Interviewer: The target is a STAS domain-containing protein from Cerasicoccus.

Target sequence: MSTEHFTVQDLENGRLILLQGQLHAAACGSMNDDLLAVCEETDGPVTFDLGGVSFVASSFLRTVLTVNRAKARDAGFAIINVQPEVKKVFKMAGLWDALGMSKTN

Starting nanobody, numbered sequentially: QVQLQESGGGLVQAGGSLRLSCAASGSLKNFYMGGWYRQAPGKQRELVAAIFPKGKTGYANSVKGRFTISRDNAANTVYLQMNSLKPEDTAVYYCNVYEKVGGVILEAYWGQGTQVTVSS

Predicted complex (target, then binder):
């Protein structure tokens, strides 16, 4: 599945999801449900690549927490290539602590 | 502190092959993902291929069937075998590696890049 804001690369038993653009509240309104659906379609690990993402709204952060809850303890979940400005949003929202970001910064 | 060194780039004629190597300076005990990216002048850096634990891989559509990513755990090295090269593959190729230790937001070790030039 591909949308304006993300592309899915299927792995043998998981997914790499390449997100891009500015994920404003309006964009997230339609994107977040599609994103959750593609994460649920695999029993394997999910990796979000945010290398193309310059901005995120708070509703995207909630979706990240939902995916983390569903995936991190069993199949696996990771986020890569977080840009500096987006990293600040994660940190201000308290996700830095909730997602366990400190050991490999 | 892990450092990555790329090698194997160069000048090659269209239809030829190259094998890029990305050697880590130390053990990647907590390896999560290795990737090859490329950037041509005036273009954005794009993911070419990725490899995960247990040999799981993914490829950009533009290189499927021509490029193969692989990893040698004993050598701490990630490879990109590039076959049937085209002038459009000309770019600086970068490798990166992620380790995952106690968290889900990861930062990469990056290589310095190696030039691949494909002439017709």
């Amino acid at each position: 599945m591909s949308t304006e804001h993300f592309t899915v690369q299927d792995l043998e038993n998981g997914r790499l999801i390449l997100l891009q653009g500015q994920l404003h509240a309006a964009a997230c309104g339609s994107m977040n449900d599609d994103l959750l659906a593609v994460c649920e379609e695999t029993d394997g690990p999910v990796t979000f690549d945010l290398g193309g993402v310059s901005f995120v709204a708070s509703s995207f952060l909630r979706t990240v927490l939902t995916v983390n809850r569903a995936k991190a303890r069993d199949a696996g979940f990771a986020i890569i290539n977080v840009q500096p400005e987006v990293k600040k949003v994660f940190k201000m929202a308290g996700l830095w602590d909730a997602l366990g970001m400190s050991k490999t910064n | 502190q892990v450092q990555l060194q790329e090698s194997g780039g160069g000048l090659v004629q269209a239809g030829g092959s190259l094998r890029l190597s990305c050697a880590a300076s130390g053990s990647l005990k907590n390896f999560y993902m290795g990737g090859w990216y490329r950037q041509a002048p005036g273009k954005q850096r794009e993911l070419v291929a990725a490899i995960f634990p247990k040999g799981k891989t993914g490829y950009a559509n533009s290189v499927k069937g021509r490029f193969t990513i692989s990893r040698d755990n004993a050598a701490n090295t990630v490879y990109l075998q590039m076959n049937s090269l085209k002038p459009e593959d000309t770019a600086v190729y970068y490798c990166n590696v992620y380790e995952k230790v106690g968290g889900v937001i990861l930062e990469a070790y990056w290589g310095q890049g190696t030039q691949v030039t494909v002439s017709s």

All structures and binding outcomes here are computed predictions, not experimental measurements.

The first mutation is L106A in CDR3. The binder's Leu106 rests against target Ala78 and Ile80 and pairs its backbone with Ile79. What happens?

Designer: It is expected to help greatly, and this variant becomes the parent sequence. Ala106 keeps the backbone hydrogen bond, while the binder shifts and its Tyr32 gains contacts with target Val46, Thr47 and Phe77. The smaller side chain probably lets the nanobody settle differently.

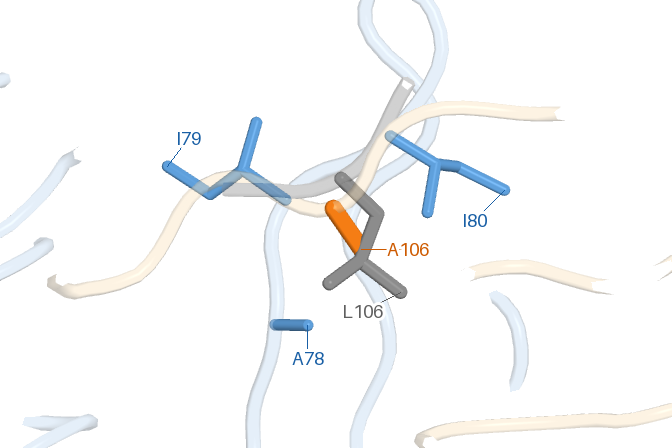
L106A beside target Ala78, Ile79 and Ile80, with the old side chain gray, the new one orange and target residues blue. Only one of the repeated predictions is pictured each time, with dashes for its possible hydrogen bonds; the text follows the consensus of the predictions, so the two can differ.

Interviewer: What about K54E+Y98W+G102M? In CDR2, Lys54 hydrogen-bonds to the target's Arg73 backbone. In CDR3, Tyr98 lies against target Ile80 and hydrogen-bonds to Asn81, while Gly102 has no stable partner.

Designer: That is expected to hurt badly. Trp98 retains the packing without the hydrogen bond, Glu54 loses Arg73, and Met102 only grazes the target. The lost polar bonds may explain it, though no mutation is isolated.

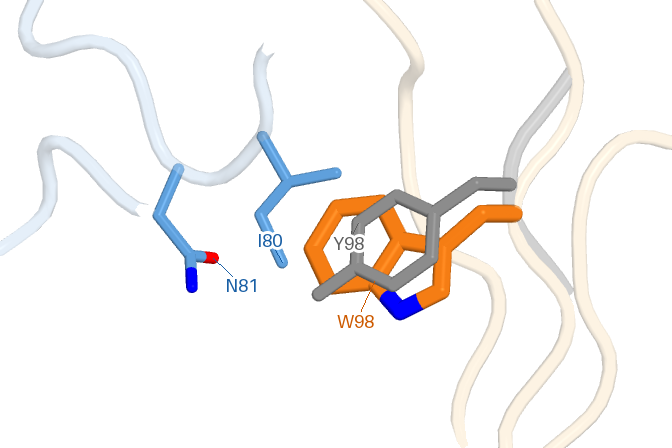
Y98W with target Ile80 and Asn81.

Interviewer: K56R+Y59T+Y98G changes Tyr98 along with two CDR2 residues: Lys56, which skims target Asp43 to Pro45, and Tyr59, which skims Asp10 to Glu12.

Designer: The combination is expected to hurt. Arg56 meets target Pro45 and Thr59 pairs backbones with Glu12, but Gly98 holds nothing. The binder moves, and its Tyr32 lets go of target Thr47. Those losses seem to outweigh the gains.

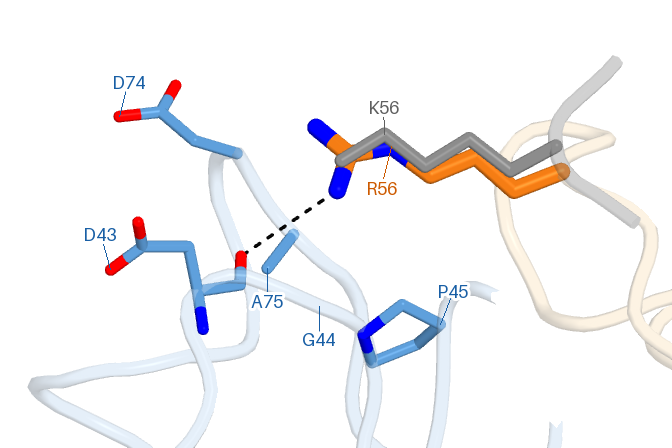
K56R near target Asp43, Gly44, Pro45, Asp74 and Ala75.

Interviewer: And F52W+G58T+G102N? In CDR2, Phe52 sits against target Leu11 and Pro45, and Gly58 brushes Leu11 to Asn13. The binder's Gly102 is unengaged.

Designer: This is expected to hurt considerably. Trp52 keeps the same partners, Thr58 bonds to the target's Asn13 backbone, and Asn102 to those of Ser102 and Asn105. Binder Leu47 and Thr57 lose backbone hydrogen bonds, but the contacts don't readily explain so large a drop.

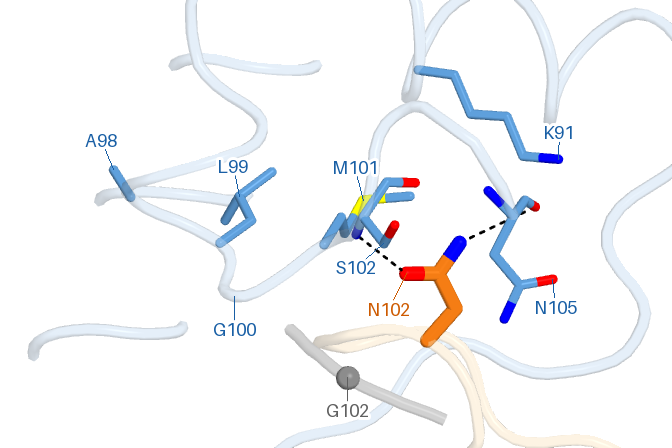
G102N near target Met101, Ser102 and Asn105.

Interviewer: How does T57K fare? This CDR2 threonine hydrogen-bonds through its backbone to target Asn13.

Designer: It is expected to make little difference, so the parent sequence stays. Lys57 keeps the bond, presumably because it needs no particular side chain. Contacts lost elsewhere, with target Gln9 and Glu12, appear to cost little.

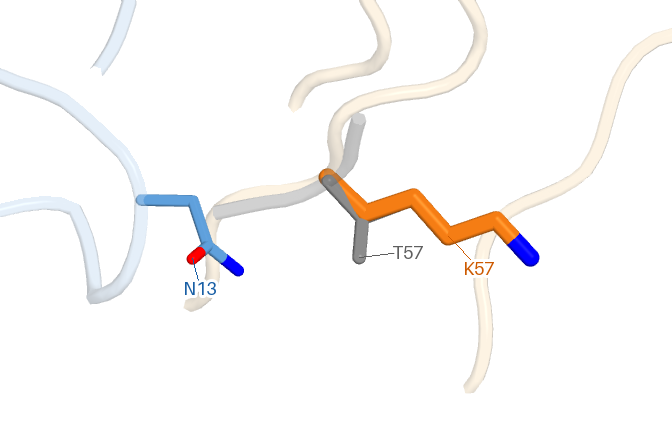
T57K beside target Asn13.

Interviewer: Y98E+G103V+I105W falls entirely in CDR3. Tyr98 holds target Ile80 and Asn81, Gly103 grazes Leu99, and Ile105 leans on Val82.

Designer: It is expected to hurt severely. No reliable binding arrangement emerges, so there are no new contacts to interpret. Added bulk in the loop or a charge beside target Ile80 might be responsible.

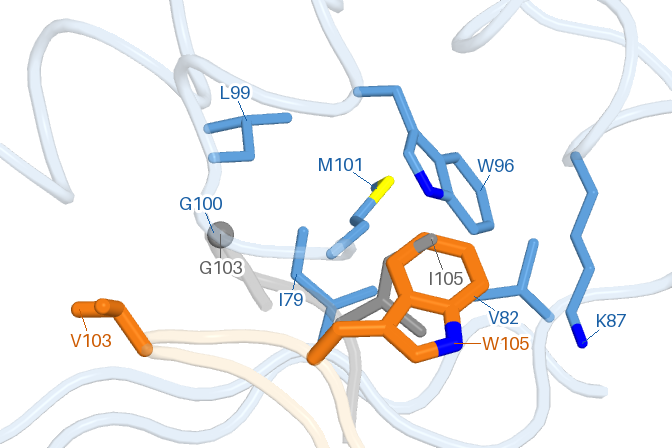
I105W+G103V with target Ile79, Val82, Trp96 and Leu99.

Interviewer: Y98F+K100N+V101R is also in CDR3. Besides Tyr98, it changes Lys100, which bonds to the target's Phe77 backbone and touches Ala78, and Val101, which has no lasting contact.

Designer: These are expected to hurt a great deal too, and again the binder cannot be placed with confidence. Phenylalanine lacks tyrosine's hydroxyl and asparagine lacks lysine's reach, so hydrogen bonds may be lost, but that is conjecture.

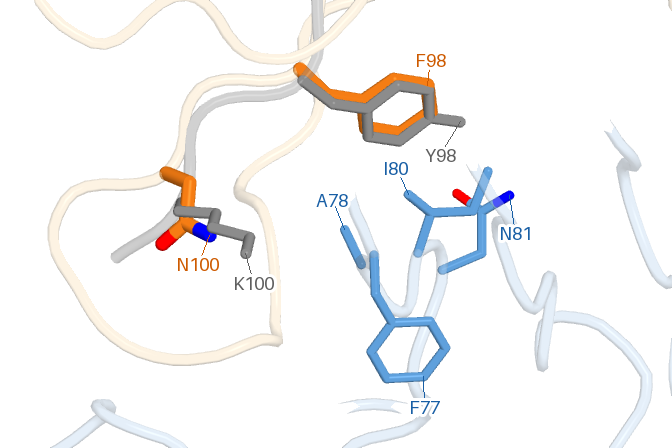
Y98F+K100N with target Phe77, Ala78, Ile80 and Asn81.

Interviewer: What if that unengaged Val101 changes alone, as V101A?

Designer: It is expected neither to help nor to hurt, and isn't kept. Ala101 finds no steady partner either, suggesting that this side chain contributes little.

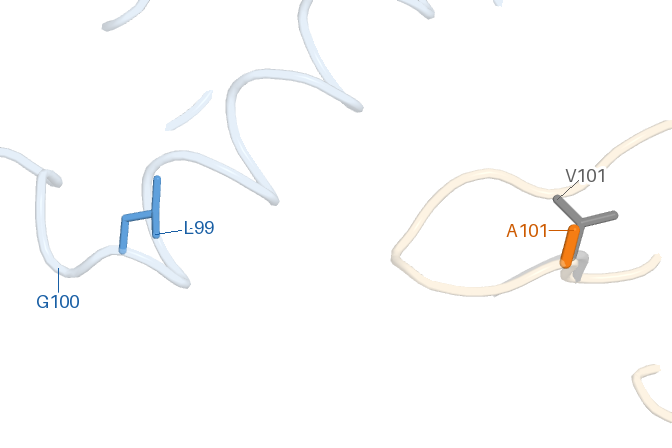
V101A near target Leu99 and Gly100.

Interviewer: Consider Y32H+K56Y+V104Y. Tyr32 in CDR1 hydrogen-bonds to target Thr47 and the Val46 and Ala78 backbones. Lys56 skims the target around Gly44. Val104 in CDR3 touches target Asn68, Phe77 and Ile79.

Designer: Together they are expected to hurt. Tyr56 spreads onto target Asn13 and Ala75, and Tyr104 reaches Val64, Leu65 and Phe90. His32 keeps the Thr47 bond but loses those to the backbone. The wider aromatic packing apparently doesn't compensate.

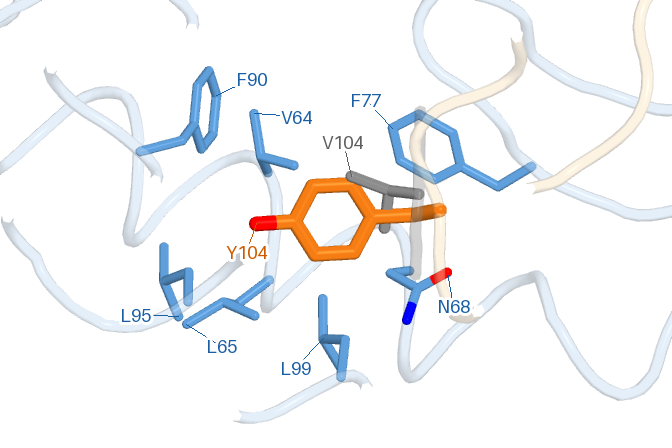
V104Y among target Val64, Leu65, Asn68, Phe77 and Phe90.

Interviewer: Y98L changes only the tyrosine facing target Ile80 and Asn81. What is the prediction?

Designer: On its own, it is expected to hurt badly. Leu98 still touches Ile80 but loses Asn81, and binder Tyr32 and Lys54 also shed contacts. I infer that hydrophobic packing isn't enough here, and that the position needs a hydrogen bond to Asn81.

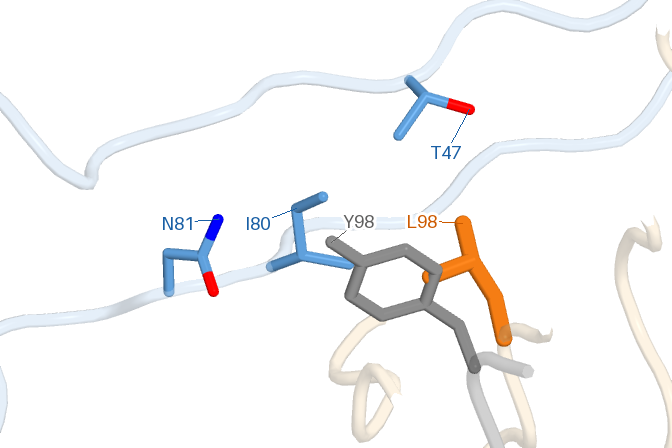
Y98L with target Thr47, Ile80 and Asn81.

Interviewer: How about F31I+F52L+K56N? Phe31 in CDR1 has no stable contact, Phe52 covers target Leu11 and Pro45, and Lys56 lightly meets Asp43 to Pro45.

Designer: This set is expected to hurt substantially. Leu52 keeps only Pro45, Asn56 touches target Asn13, and binder Tyr32 loses its bonds to the target backbone. Uncovering Leu11 without gaining hydrogen bonds nearby may contribute.

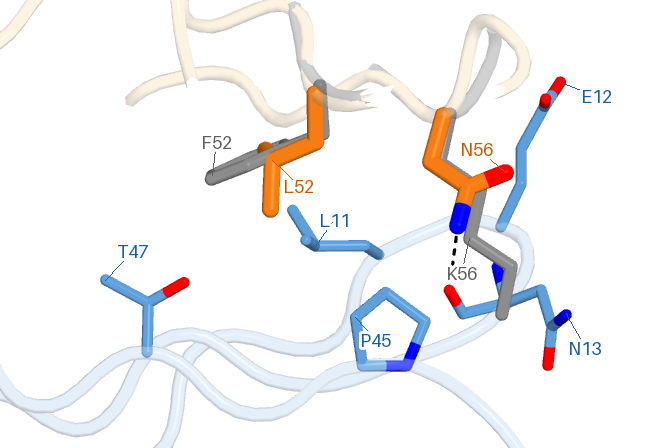
K56N+F52L near target Leu11, Glu12, Asn13 and Pro45, with the old binder overlaid on the new pose.

Interviewer: Next is G34S+Y98N+K100R. Gly34 in CDR1 has no steady partner, Tyr98 engages target Ile80 and Asn81, and Lys100 meets Phe77 and Ala78.

Designer: This variant is expected to help, and becomes the parent sequence. Asn98 touches Ile80 and hydrogen-bonds to both the side chain and backbone of Asn81. Arg100 preserves lysine's contacts, and Ser34 remains unengaged. The binder repositions: its Tyr32 gives up some contacts but joins Met33 on target Ile80, and framework Tyr37 bonds to target Asp49. The richer polar network is a plausible reason, though the mutations share the credit.

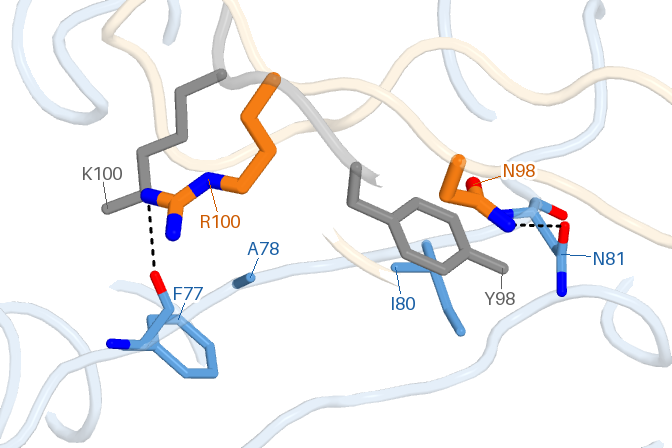
Y98N+K100R with target Phe77, Ala78, Ile80 and Asn81.

Interviewer: On that parent sequence, what does G103R do? The CDR3 glycine brushes target Leu99, Gly100 and Met101.

Designer: It is expected to hurt sharply. Arg103 makes only glancing contact, while binder Arg100, Ile105 and Ala106 lose their packing against target Ala78, Val82 and Ile80, respectively. The loop probably needs glycine's small size or flexibility to seat its neighbours.

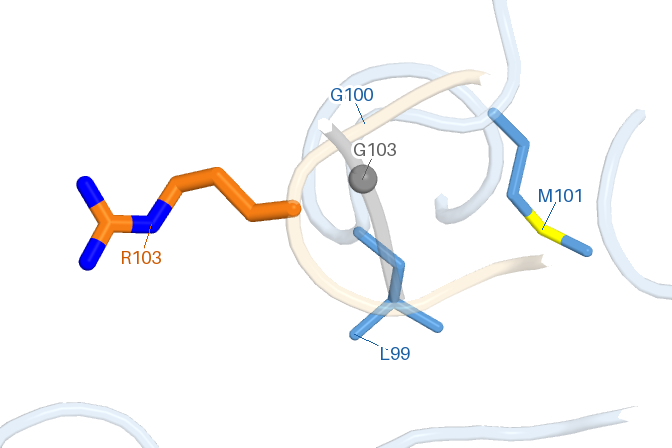
G103R beside target Leu99, Gly100 and Met101.

Interviewer: And F31V+F52L+K56N? Phe31 still lacks a partner, Phe52 now lies against target Leu11 and Thr47, and Lys56 grazes Glu12 and Asn13.

Designer: These mutations are expected to help, and all are carried into the parent sequence. Val31 is unengaged, Leu52 keeps Leu11, and Asn56 hydrogen-bonds to the target's Glu12 and Asn13 backbones. Binder Thr57 also gains bonds to Glu12. A short amide seems well suited to this target loop. The earlier variant with F52L+K56N had a different parent sequence and Ile31, so the benefit probably depends on context.

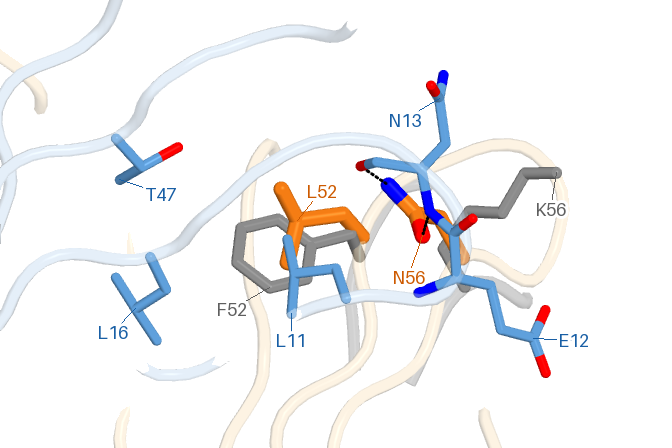
K56N+F52L with target Leu11, Glu12, Asn13, Leu16 and Thr47.

Interviewer: What about Y59M in CDR2, where the tyrosine's backbone bonds to target Gln9?

Designer: No real change is expected, and it isn't adopted. Met59 makes the same backbone bond, so the ring appears dispensable.

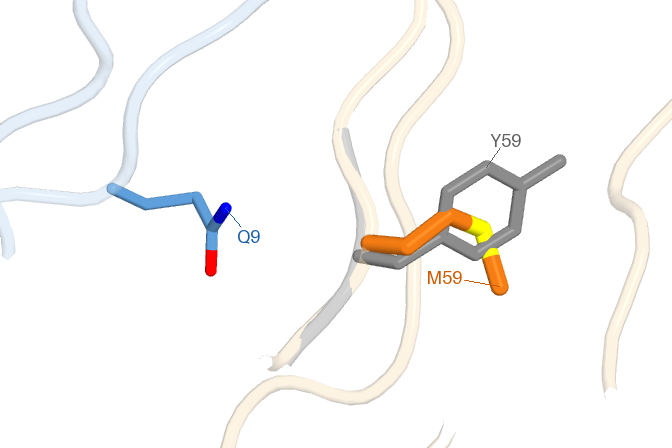
Y59M beside target Gln9.

Interviewer: V104F+I105P+A106P changes a run of CDR3. Val104 pairs backbones with target Ile79 and Leu99, and Ala106 with Ile79. Ile105 nestles among hydrophobic target residues including Val82, Phe90 and Trp96.

Designer: That is expected to hurt heavily. The binder shifts and the backbone pairing disappears. Phe104 moves to target Lys91 and Trp96, Pro105 keeps some hydrophobic contacts, and Pro106 bonds to Lys87. Proline has no backbone NH to donate, which likely disrupts the pairing, though phenylalanine may contribute.

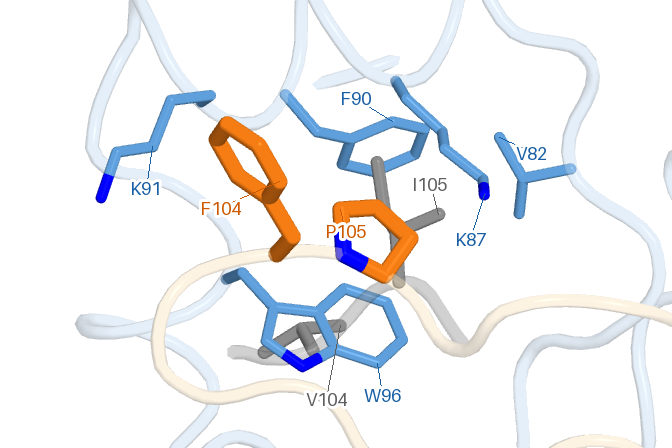
I105P+V104F near target Val82, Lys87, Phe90, Lys91 and Trp96, with the old binder overlaid on the new pose.

Interviewer: How does N56T+N98H+V104F compare? Asn56 bonds to target Glu12 and Asn13, Asn98 to Asn81, and Val104 to Ile79 and Leu99.

Designer: It is expected to hurt greatly. Thr56 and His98 keep their packing but lose their hydrogen bonds. Phe104 reaches target Val64, Leu65 and Leu95 but gives up Leu99, and the binder moves, separating its Tyr37 from target Asp49. Extra hydrophobic contact again seems a poor exchange for polar bonds.

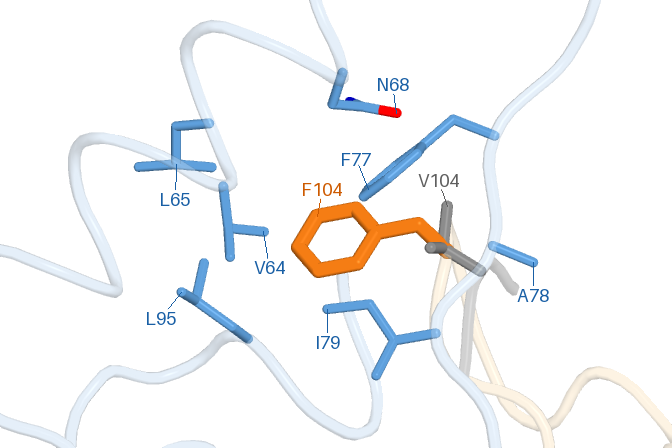
V104F among target Val64, Leu65, Asn68, Phe77, Ile79 and Leu95.

Interviewer: Which design comes out best overall?

Designer: The one carrying F31V+G34S+F52L+K56N+Y98N+K100R+L106A. Together these are expected to help greatly relative to the start, and the interface is predicted with confidence.

Final sequence: QVQLQESGGGLVQAGGSLRLSCAASGSLKNVYMSGWYRQAPGKQRELVAAILPKGNTGYANSVKGRFTISRDNAANTVYLQMNSLKPEDTAVYYCNVNERVGGVIAEAYWGQGTQVTVSS

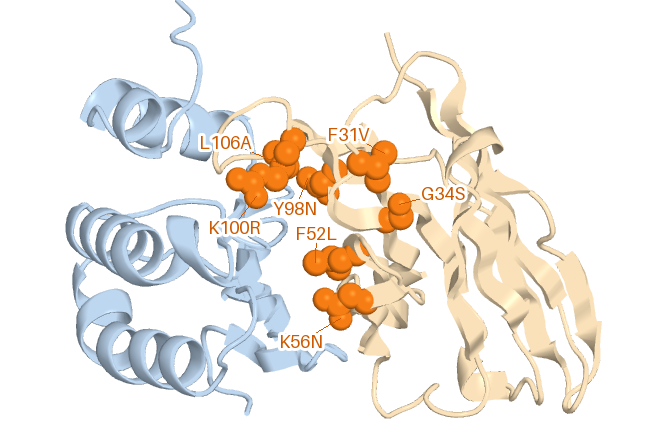
The whole final complex, with the target pale blue, the binder pale orange and side chains that differ from the start as orange spheres.

Interviewer: So what does this target want from a binder?

Designer: The predictions favor a CDR3 that pairs its backbone with the target strand at Ile79, using a compact Val104 and a small Ala106. Between them, hydrophobic Ile105 lies against target Val82, Phe90 and Trp96. Nearby, the binder's long Arg100 reaches the target's Phe77 backbone, and acidic Glu107 forms a salt bridge with target Lys87.

They also favor covering target Ile80 with binder Tyr32 and Met33 while satisfying the surrounding polar groups. Binder position 98 should hydrogen-bond to target Asn81, as asparagine or tyrosine does, with Tyr32 bonding to target Thr47 and Tyr37 to Asp49. In CDR2, this pose suits an aliphatic Leu52 against target Leu11 and a short, polar Asn56 beside the Glu12 and Asn13 backbones.

Binder positions 57, 59 and 101 tolerate the single mutations tried. The predictions argue against leucine at 98 and arginine at 103 and, from combined mutations only, against aromatics at 104 and prolines at 105 and 106. Overall, they favor keeping CDR3's backbone pairing and the hydrogen bond to target Asn81 over adding bulk.